# Minibinder variants against a bacterial pyrophosphokinase

The target is bacterial 2-amino-4-hydroxy-6-hydroxymethyldihydropteridine pyrophosphokinase.

Target sequence: MPTAYINIGSNQGDRRANIARAVALIADTLNVKPQLSSAIESEPWGYNSDSPYLNIGLVFDTRLSPEALLDVLLSIERYISPASHRKPDGSYADRLIDIDLIAYGDTAIDMTLTPAGNSLTLPHPRMHLREFVLLPMLRLAPEWTHPVTGLTPADMLHQL

Starting binder: SEREQARPKLRALLKLGLKAGLEENPDKEEVLEEVIDELAEEHSKRSSFTKEEVKEMLREIAAQ

Folding the sequences together gives this model.
């Protein structure tokens, strides 16, 4: 049964409560008992936000295919933070939660199209750039190796 | 089979949908069958399961 590696982040509202809600929904909806990392606080990528991100790593075993798992995770994300968060001025409100599928088993997956038109690339194509992904991964799976590069989380952290 | 592989994902999505549909209504027991009917119509259109099969899954979930 493949192991799924997930990262959950929030920079809006009560960040710890948002993350706890996402973990509880994943556990209940998927009927899994996930292992959690400690929380990592970081600055938002790309601009100076008013709120820093809080991230955790999450791992569990699943029978769902990677595509089916992604569909469920995206549904949970939208349930917590509905897509109708457009402000009256037409801009998007920040999401309460981000749920990212980082890795699935020990395989590389690159699907150009999913039923919703999403692409699925695993391990996550930008994980090597993100301390807030690599630190939880190091804590949860220090011996994990990237199926394409052969690098561990520690190796990728050193290259930052 | 394809149906057997699709069932766990569908059940997870129905569980989430039922939670969302009931949260919006203070009289949950009065609207339960209406929410079930709406979810079953939506999900049966996008799967190999009939509306009645989806309703039965939803009733099982609601009974828990």
């Amino acid at each position: 049964m493949p192991t799924a590696y997930i990262n959950i982040g929030s920079n809006q509202g009560d960040r710890r409560a948002n993350i706890a809600r996402a973990v509880a929904l994943i556990a209940d909806t998927l009927n899994v008992k996930p292992q959690l990392s400690s929380a990592i606080e970081s600055e938002p990528w790309g601009y100076n936000s008013d709120s820093p991100y809080l991230n955790i790593g999450l791992v569990f075993d699943t029978r769902l295919s990677p595509e089916a798992l992604l569909d469920v995770l995206l549904s949970i994300e939208r349930y917590i933070s509905p897509a109708s968060h457009r402000k009256p001025d037409g801009s998007y409100a920040d999401r309460l939660i981000d749920i990212d599928l980082i890795a699935y088993g020990d395989t590389a997956i690159d699907m150009t199209l999913t039923p919703a038109g999403n692409s699925l690339t695993l391990p996550h194509p930008r994980m090597h750039l993100r301390e807030f992904v690599l630190l939880p991964m190091l804590r949860l799976a220090p011996e994990w190796t990237h199926p394409v590069t052969g690098l561990t989380p520690a190796d990728m952290l050193h290259q930052l | 089979s394809e149906r057997e592989q699709a069932r766990p994902k569908l059940r997870a999505l129905l569980k989430l949908g039922l939670k969302a549909g009931l949260e919006e209504n203070p009289d949950k027991e009065e609207v339960l069958e209406e929410v079930i009917d709406e979810l079953a119509e939506e999900h049966s259109k996008r799967s190999s399961f009939t509306k009645e099969e989806v309703k039965e899954m939803l009733r099982e979930i609601a009974a828990q």

Every structure and every shift in binding here is a prediction, not a measurement.

## Lys19Arg

We begin in the binder's first helix with Lys19Arg, and predicted affinity rises. Lysine rests against target Leu25. Arginine keeps that contact, reaches Tyr79 and forms a salt bridge with Asp28, probably because its broad, charged tip can pack and pair at once. This variant becomes the parent, the design we build on and compare against.

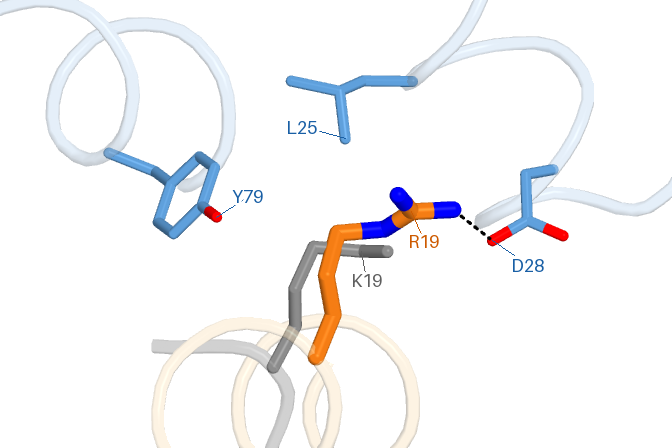
Lys19Arg, with the old side chain gray, the new one orange, and target Leu25, Asp28 and Tyr79 blue. Throughout, dashed lines are the polar contacts of just the one model drawn; only those that persist from model to model count as bonds in the text.

## Glu23Lys

One turn along, Glu23Lys brings a large predicted loss. The parent's glutamate hydrogen-bonds to target Tyr79, whereas the variant cannot be placed reliably on the target. Lysine cannot accept a hydrogen bond, which may be part of the trouble. We keep glutamate.

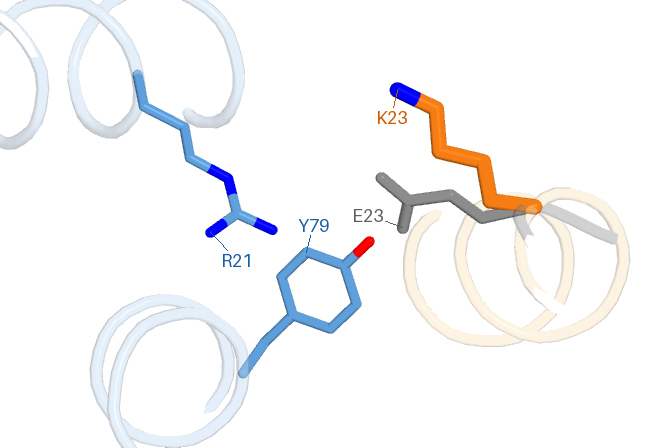
Glu23Lys laid onto the parent's pose, near target Arg21 and Tyr79.

## Lys9Thr

With Lys9Thr, earlier in the same helix, the modelled interaction gets much weaker. Lysine lies against target Ala68 and Asp71, making a salt bridge to the latter. Threonine, short and uncharged, presumably cannot replace it, and no dependable pose emerges. Lysine stays.

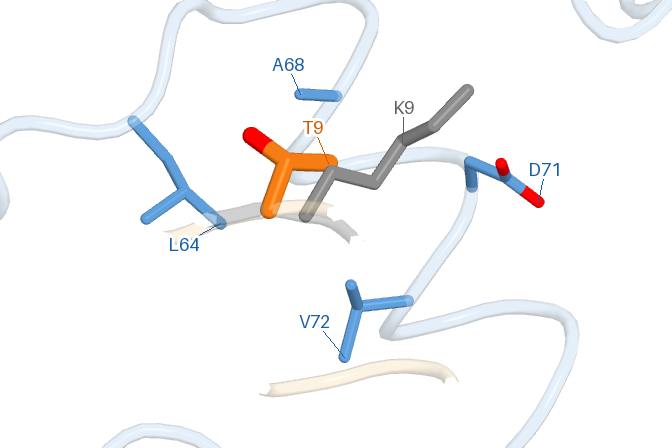
Lys9Thr beside target Leu64, Ala68, Asp71 and Val72.

## Leu13Ser

Leu13Ser comes out far behind in the prediction. Leucine, midway along the first helix, meets target Val72; with serine, the binder's placement is uncertain. A small polar group likely leaves that hydrophobic spot uncovered, so we retain leucine.

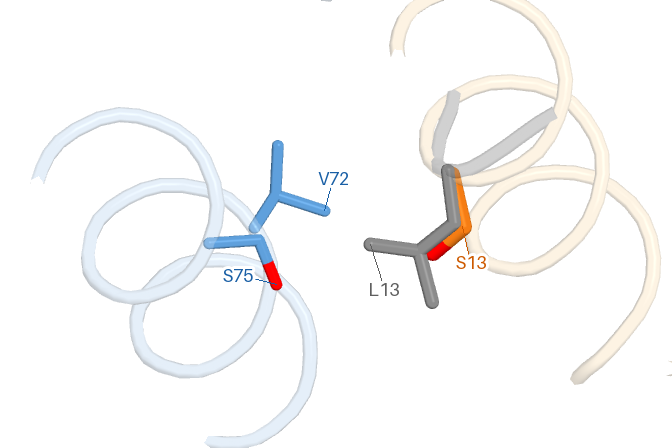
Leu13Ser laid onto the parent's pose, facing target Val72 and Ser75.

## Pro8Leu

Next is Pro8Leu, a large predicted gain. Proline only grazes target Leu64, while leucine packs against Arg63 in the same loop. Its neighbours join in: binder Glu4 forms a salt bridge with target Arg63, and binder Gln5 hydrogen-bonds to that residue's backbone and contacts Leu64. Proline lacks the backbone hydrogen that helices use, so replacing it may help this end of the first helix settle. We carry Leu8 forward.

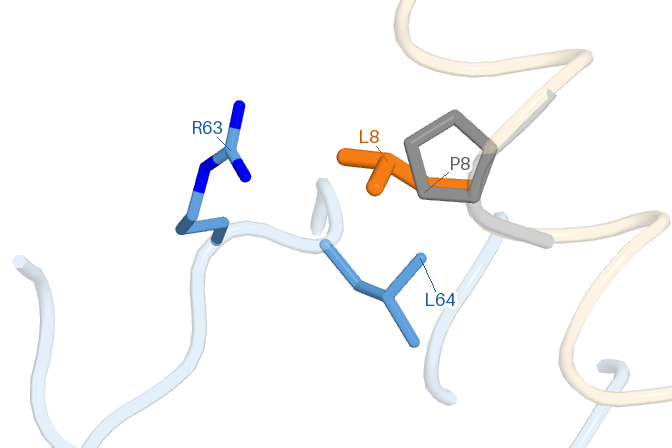
Pro8Leu next to target Arg63 and Leu64.

## Lys9Met and Leu16Tyr

Combine Lys9Met with Leu16Tyr, and predicted affinity falls sharply. In the parent, Lys9 pairs with target Asp71, and Leu16 nestles against target Ser75, Ile76 and Tyr79. Methionine has no charge and tyrosine may be too bulky, but with two changes and no trustworthy pose we cannot divide the blame. Neither is kept.

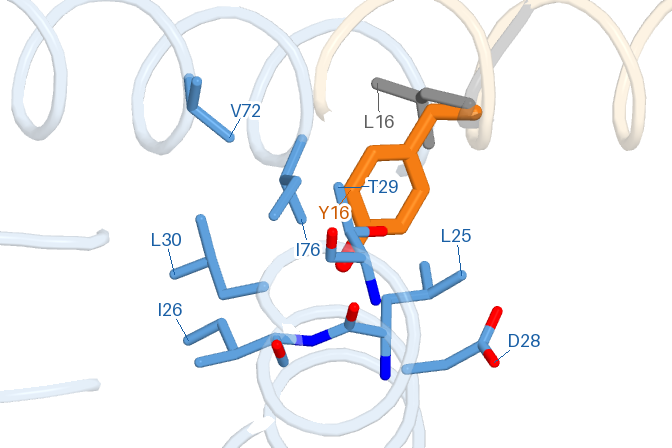
Leu16Tyr laid onto the parent's pose, among target residues including Leu25, Thr29, Val72 and Ile76.

## Gln5Tyr

Gln5Tyr is predicted to be very damaging. Near the start of the first helix, glutamine hydrogen-bonds to the target backbone at Arg63 and Ser65 and to the Ser65 side chain, while resting on Leu64 and Ser65. Tyrosine merely brushes Arg63. Its rigid ring seems poorly suited to this loop's polar groups, and the parent stands.

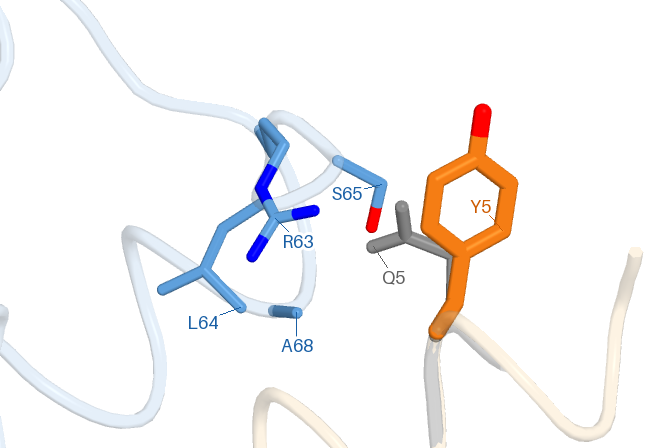
Gln5Tyr with target Arg63, Leu64, Ser65 and Ala68.

## Gln5Asp and Lys28Pro

Together, Gln5Asp and Lys28Pro come out ahead in the prediction. Aspartate gives up target Arg63 and Leu64 but holds Ser65 by both backbone and side chain, as a compact hydrogen-bond acceptor can. Meanwhile, binder Leu8 picks up target Leu64, and binder Ala12 picks up target Thr29. Position 28, in the binder's second helix, has no lasting contact either way. Aspartate is the tempting explanation, but neither change is tested alone. Both enter the parent.

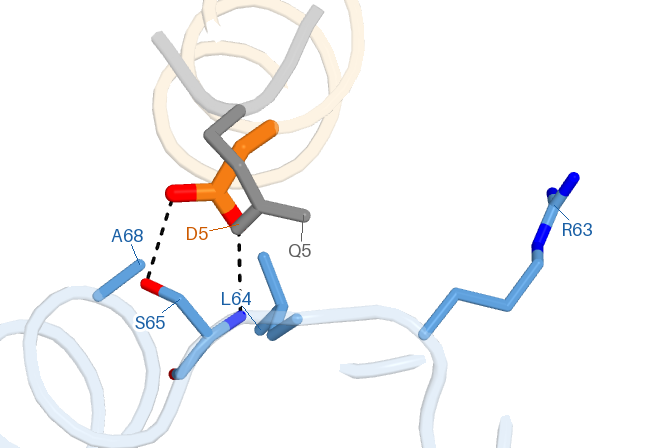
Gln5Asp with target Arg63, Leu64, Ser65 and Ala68.

## Glu42Lys

Glu42Lys leaves predicted affinity about level. Neither side chain engages the target steadily from this second-helix position, which probably explains why reversing the charge matters so little. The parent is unchanged.

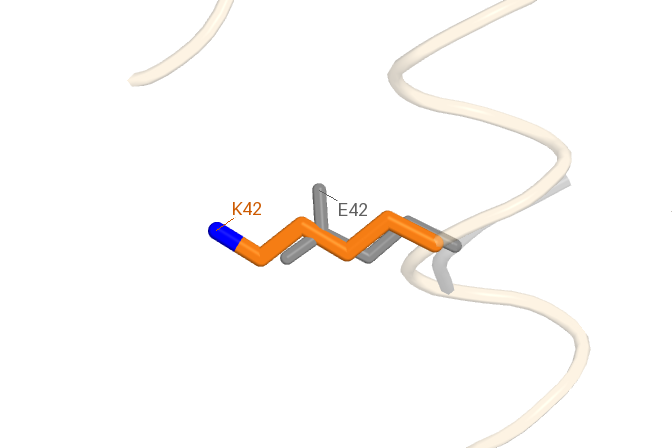
Glu42Lys, with no target residue close enough to draw.

## Ala20Arg

Back in the first helix, Ala20Arg is predicted to be tolerated, with no real gain. Alanine already touches target Tyr79, and arginine does the same without finding a new partner for its charge. We stay with alanine.

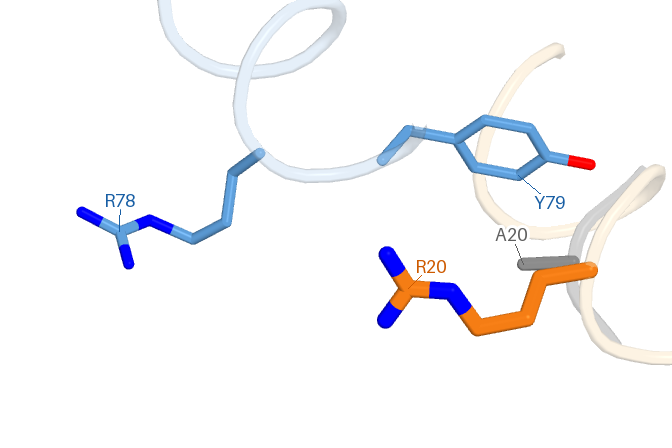
Ala20Arg near target Arg78 and Tyr79.

## Arg19Leu and Glu23Trp

The pair Arg19Leu and Glu23Trp makes the modelled interaction far weaker. Leucine keeps target Tyr79 but loses Leu25 and the Asp28 salt bridge. Tryptophan forfeits the hydrogen bond to Tyr79 and finds no stable contact. Binder Lys15 now pairs with target Asp28, apparently without making up the difference. Either change could contribute, and we drop both.

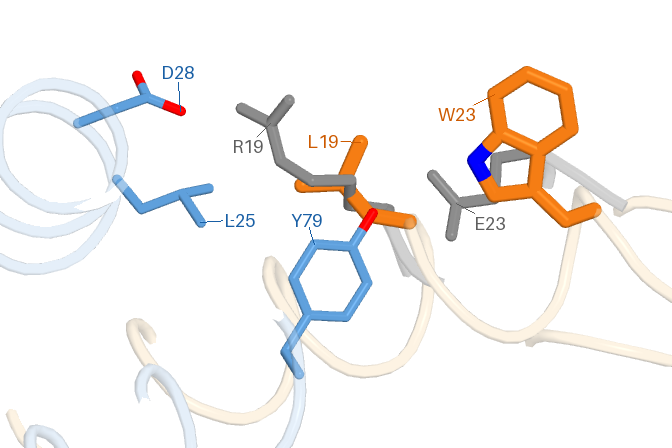
Arg19Leu and Glu23Trp opposite target Leu25, Asp28 and Tyr79.

## Leu16Gln

Predicted affinity falls steeply with Leu16Gln. Leucine covers Ser75, Ile76 and Tyr79 on a target helix, while the variant has no convincing pose. Glutamine is similar in size, so the likely problem is a polar amide in a largely hydrophobic site. Leucine remains.

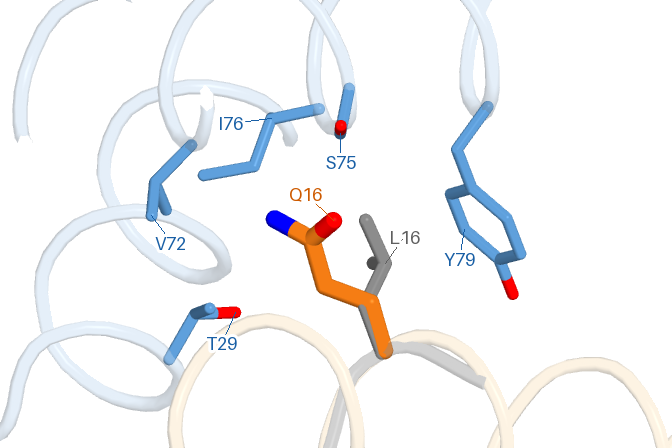
Leu16Gln laid onto the parent's pose, with target Thr29, Val72, Ser75, Ile76 and Tyr79.

## Glu24Lys and Arg46Val

Now take Glu24Lys with Arg46Val, a combination predicted to be advantageous. Position 24, in the first helix, makes no consistent target contact before or after. Nor does Arg46 in the second helix, but valine there settles against target Pro115 and Ala116, a nonpolar patch on a loop. Binder Lys15 also shifts its packing from target Thr29 to Asp28. The added patch plausibly helps, although we cannot separate the two changes. Both go forward.

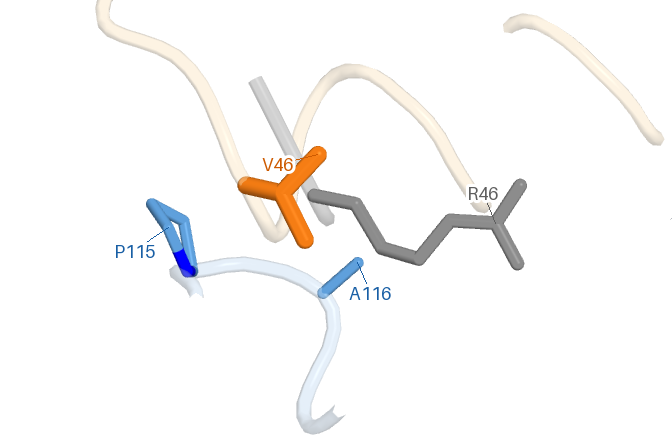
Arg46Val by target Pro115 and Ala116, with the old binder laid onto the new pose.

## Leu16Met and Glu23Lys

Leu16Met plus Glu23Lys gives a predicted loss. Methionine keeps target Ile76 and Tyr79 and trades Ser75 for Thr29. Lysine loses glutamate's hold on Tyr79 and sits near target Arg21, where like charges may repel. Other contacts shuffle: binder Glu4 gains a salt bridge to target Arg63, for instance, while binder Val46 leaves target Ala116. The earlier result for Glu23Lys alone makes lysine the likelier culprit, without clearing methionine. We adopt neither.

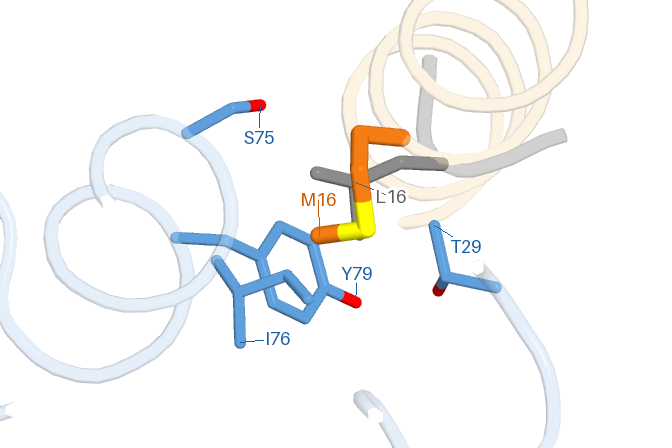
Leu16Met among target Thr29, Ser75, Ile76 and Tyr79.

## Glu23Ile

Glu23Ile comes out behind in the prediction. Glutamate both packs against target Tyr79 and hydrogen-bonds to it; isoleucine hardly reaches it, and binder Val46 again loses target Ala116. No positive charge is introduced here, which suggests that glutamate's own contacts matter. We keep the parent.

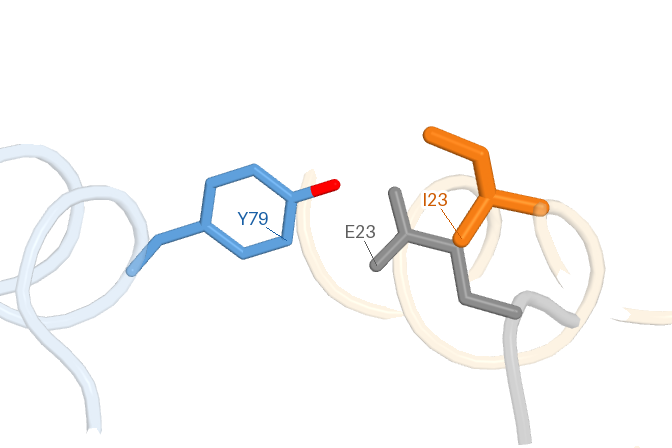
Glu23Ile beside target Tyr79.

## Lys9Thr and Leu16Gln

With Lys9Thr and Leu16Gln together, the modelled interaction gets much weaker. The variant lacks both the charge that pairs with target Asp71 and the leucine that covers Ile76, and its placement is unreliable. Each change was already very damaging in the prediction on its own, and neither is retained.

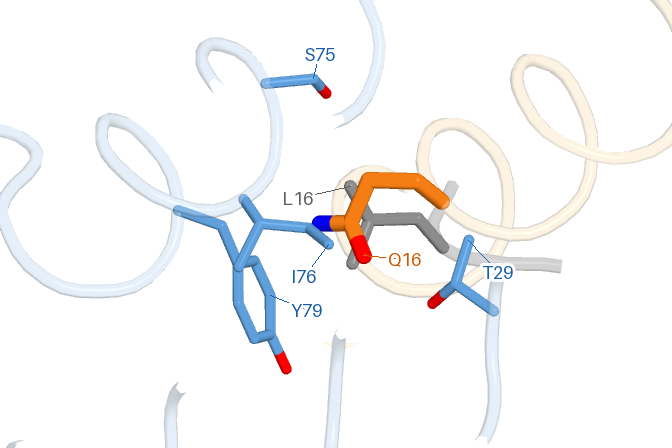
Leu16Gln with target Thr29, Ser75, Ile76 and Tyr79.

## The final design and what the predictions favor

The best design carries Gln5Asp, Pro8Leu, Lys19Arg, Glu24Lys, Lys28Pro and Arg46Val, and it comes out far ahead of the start in the prediction.

Final binder: SEREDARLKLRALLKLGLRAGLEKNPDPEEVLEEVIDELAEEHSKVSSFTKEEVKEMLREIAAQ

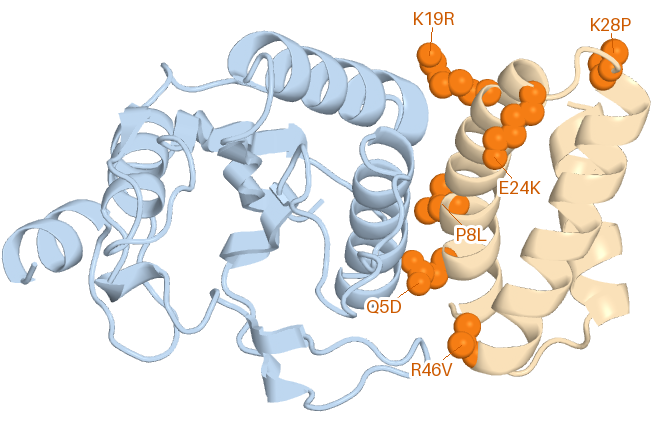
The final complex, with the target pale blue, the binder pale orange and side chains that differ from the start as orange spheres.

So what does this target want? The predictions favor a binder helix with a hydrophobic middle: Leu13 on target Val72, and Leu16 against target Ser75, Ile76 and Tyr79. Binder Ala12 and Ala20 pack alongside, and a long side chain at 20 shows no advantage.

Around that middle, they favor matched polar partners: lysine at 9 for target Asp71, arginine at 19 for target Asp28, and glutamate at 23 for target Tyr79. Binder Lys15 adds a hydrogen bond to the target backbone at Asp28.

At the target's loops, they favor leucine over proline at 8. With less certainty, since these arrive in paired changes, they also favor a compact hydrogen-bond acceptor at 5 for target Ser65 and a small hydrophobic residue at 46 for target Pro115 and Ala116.

The choices to avoid, by these predictions, are polar residues at 13 or 16, a bulky ring at 5, removal of the positive charge at 9 and possibly 19, and a positive or hydrophobic replacement for Glu23.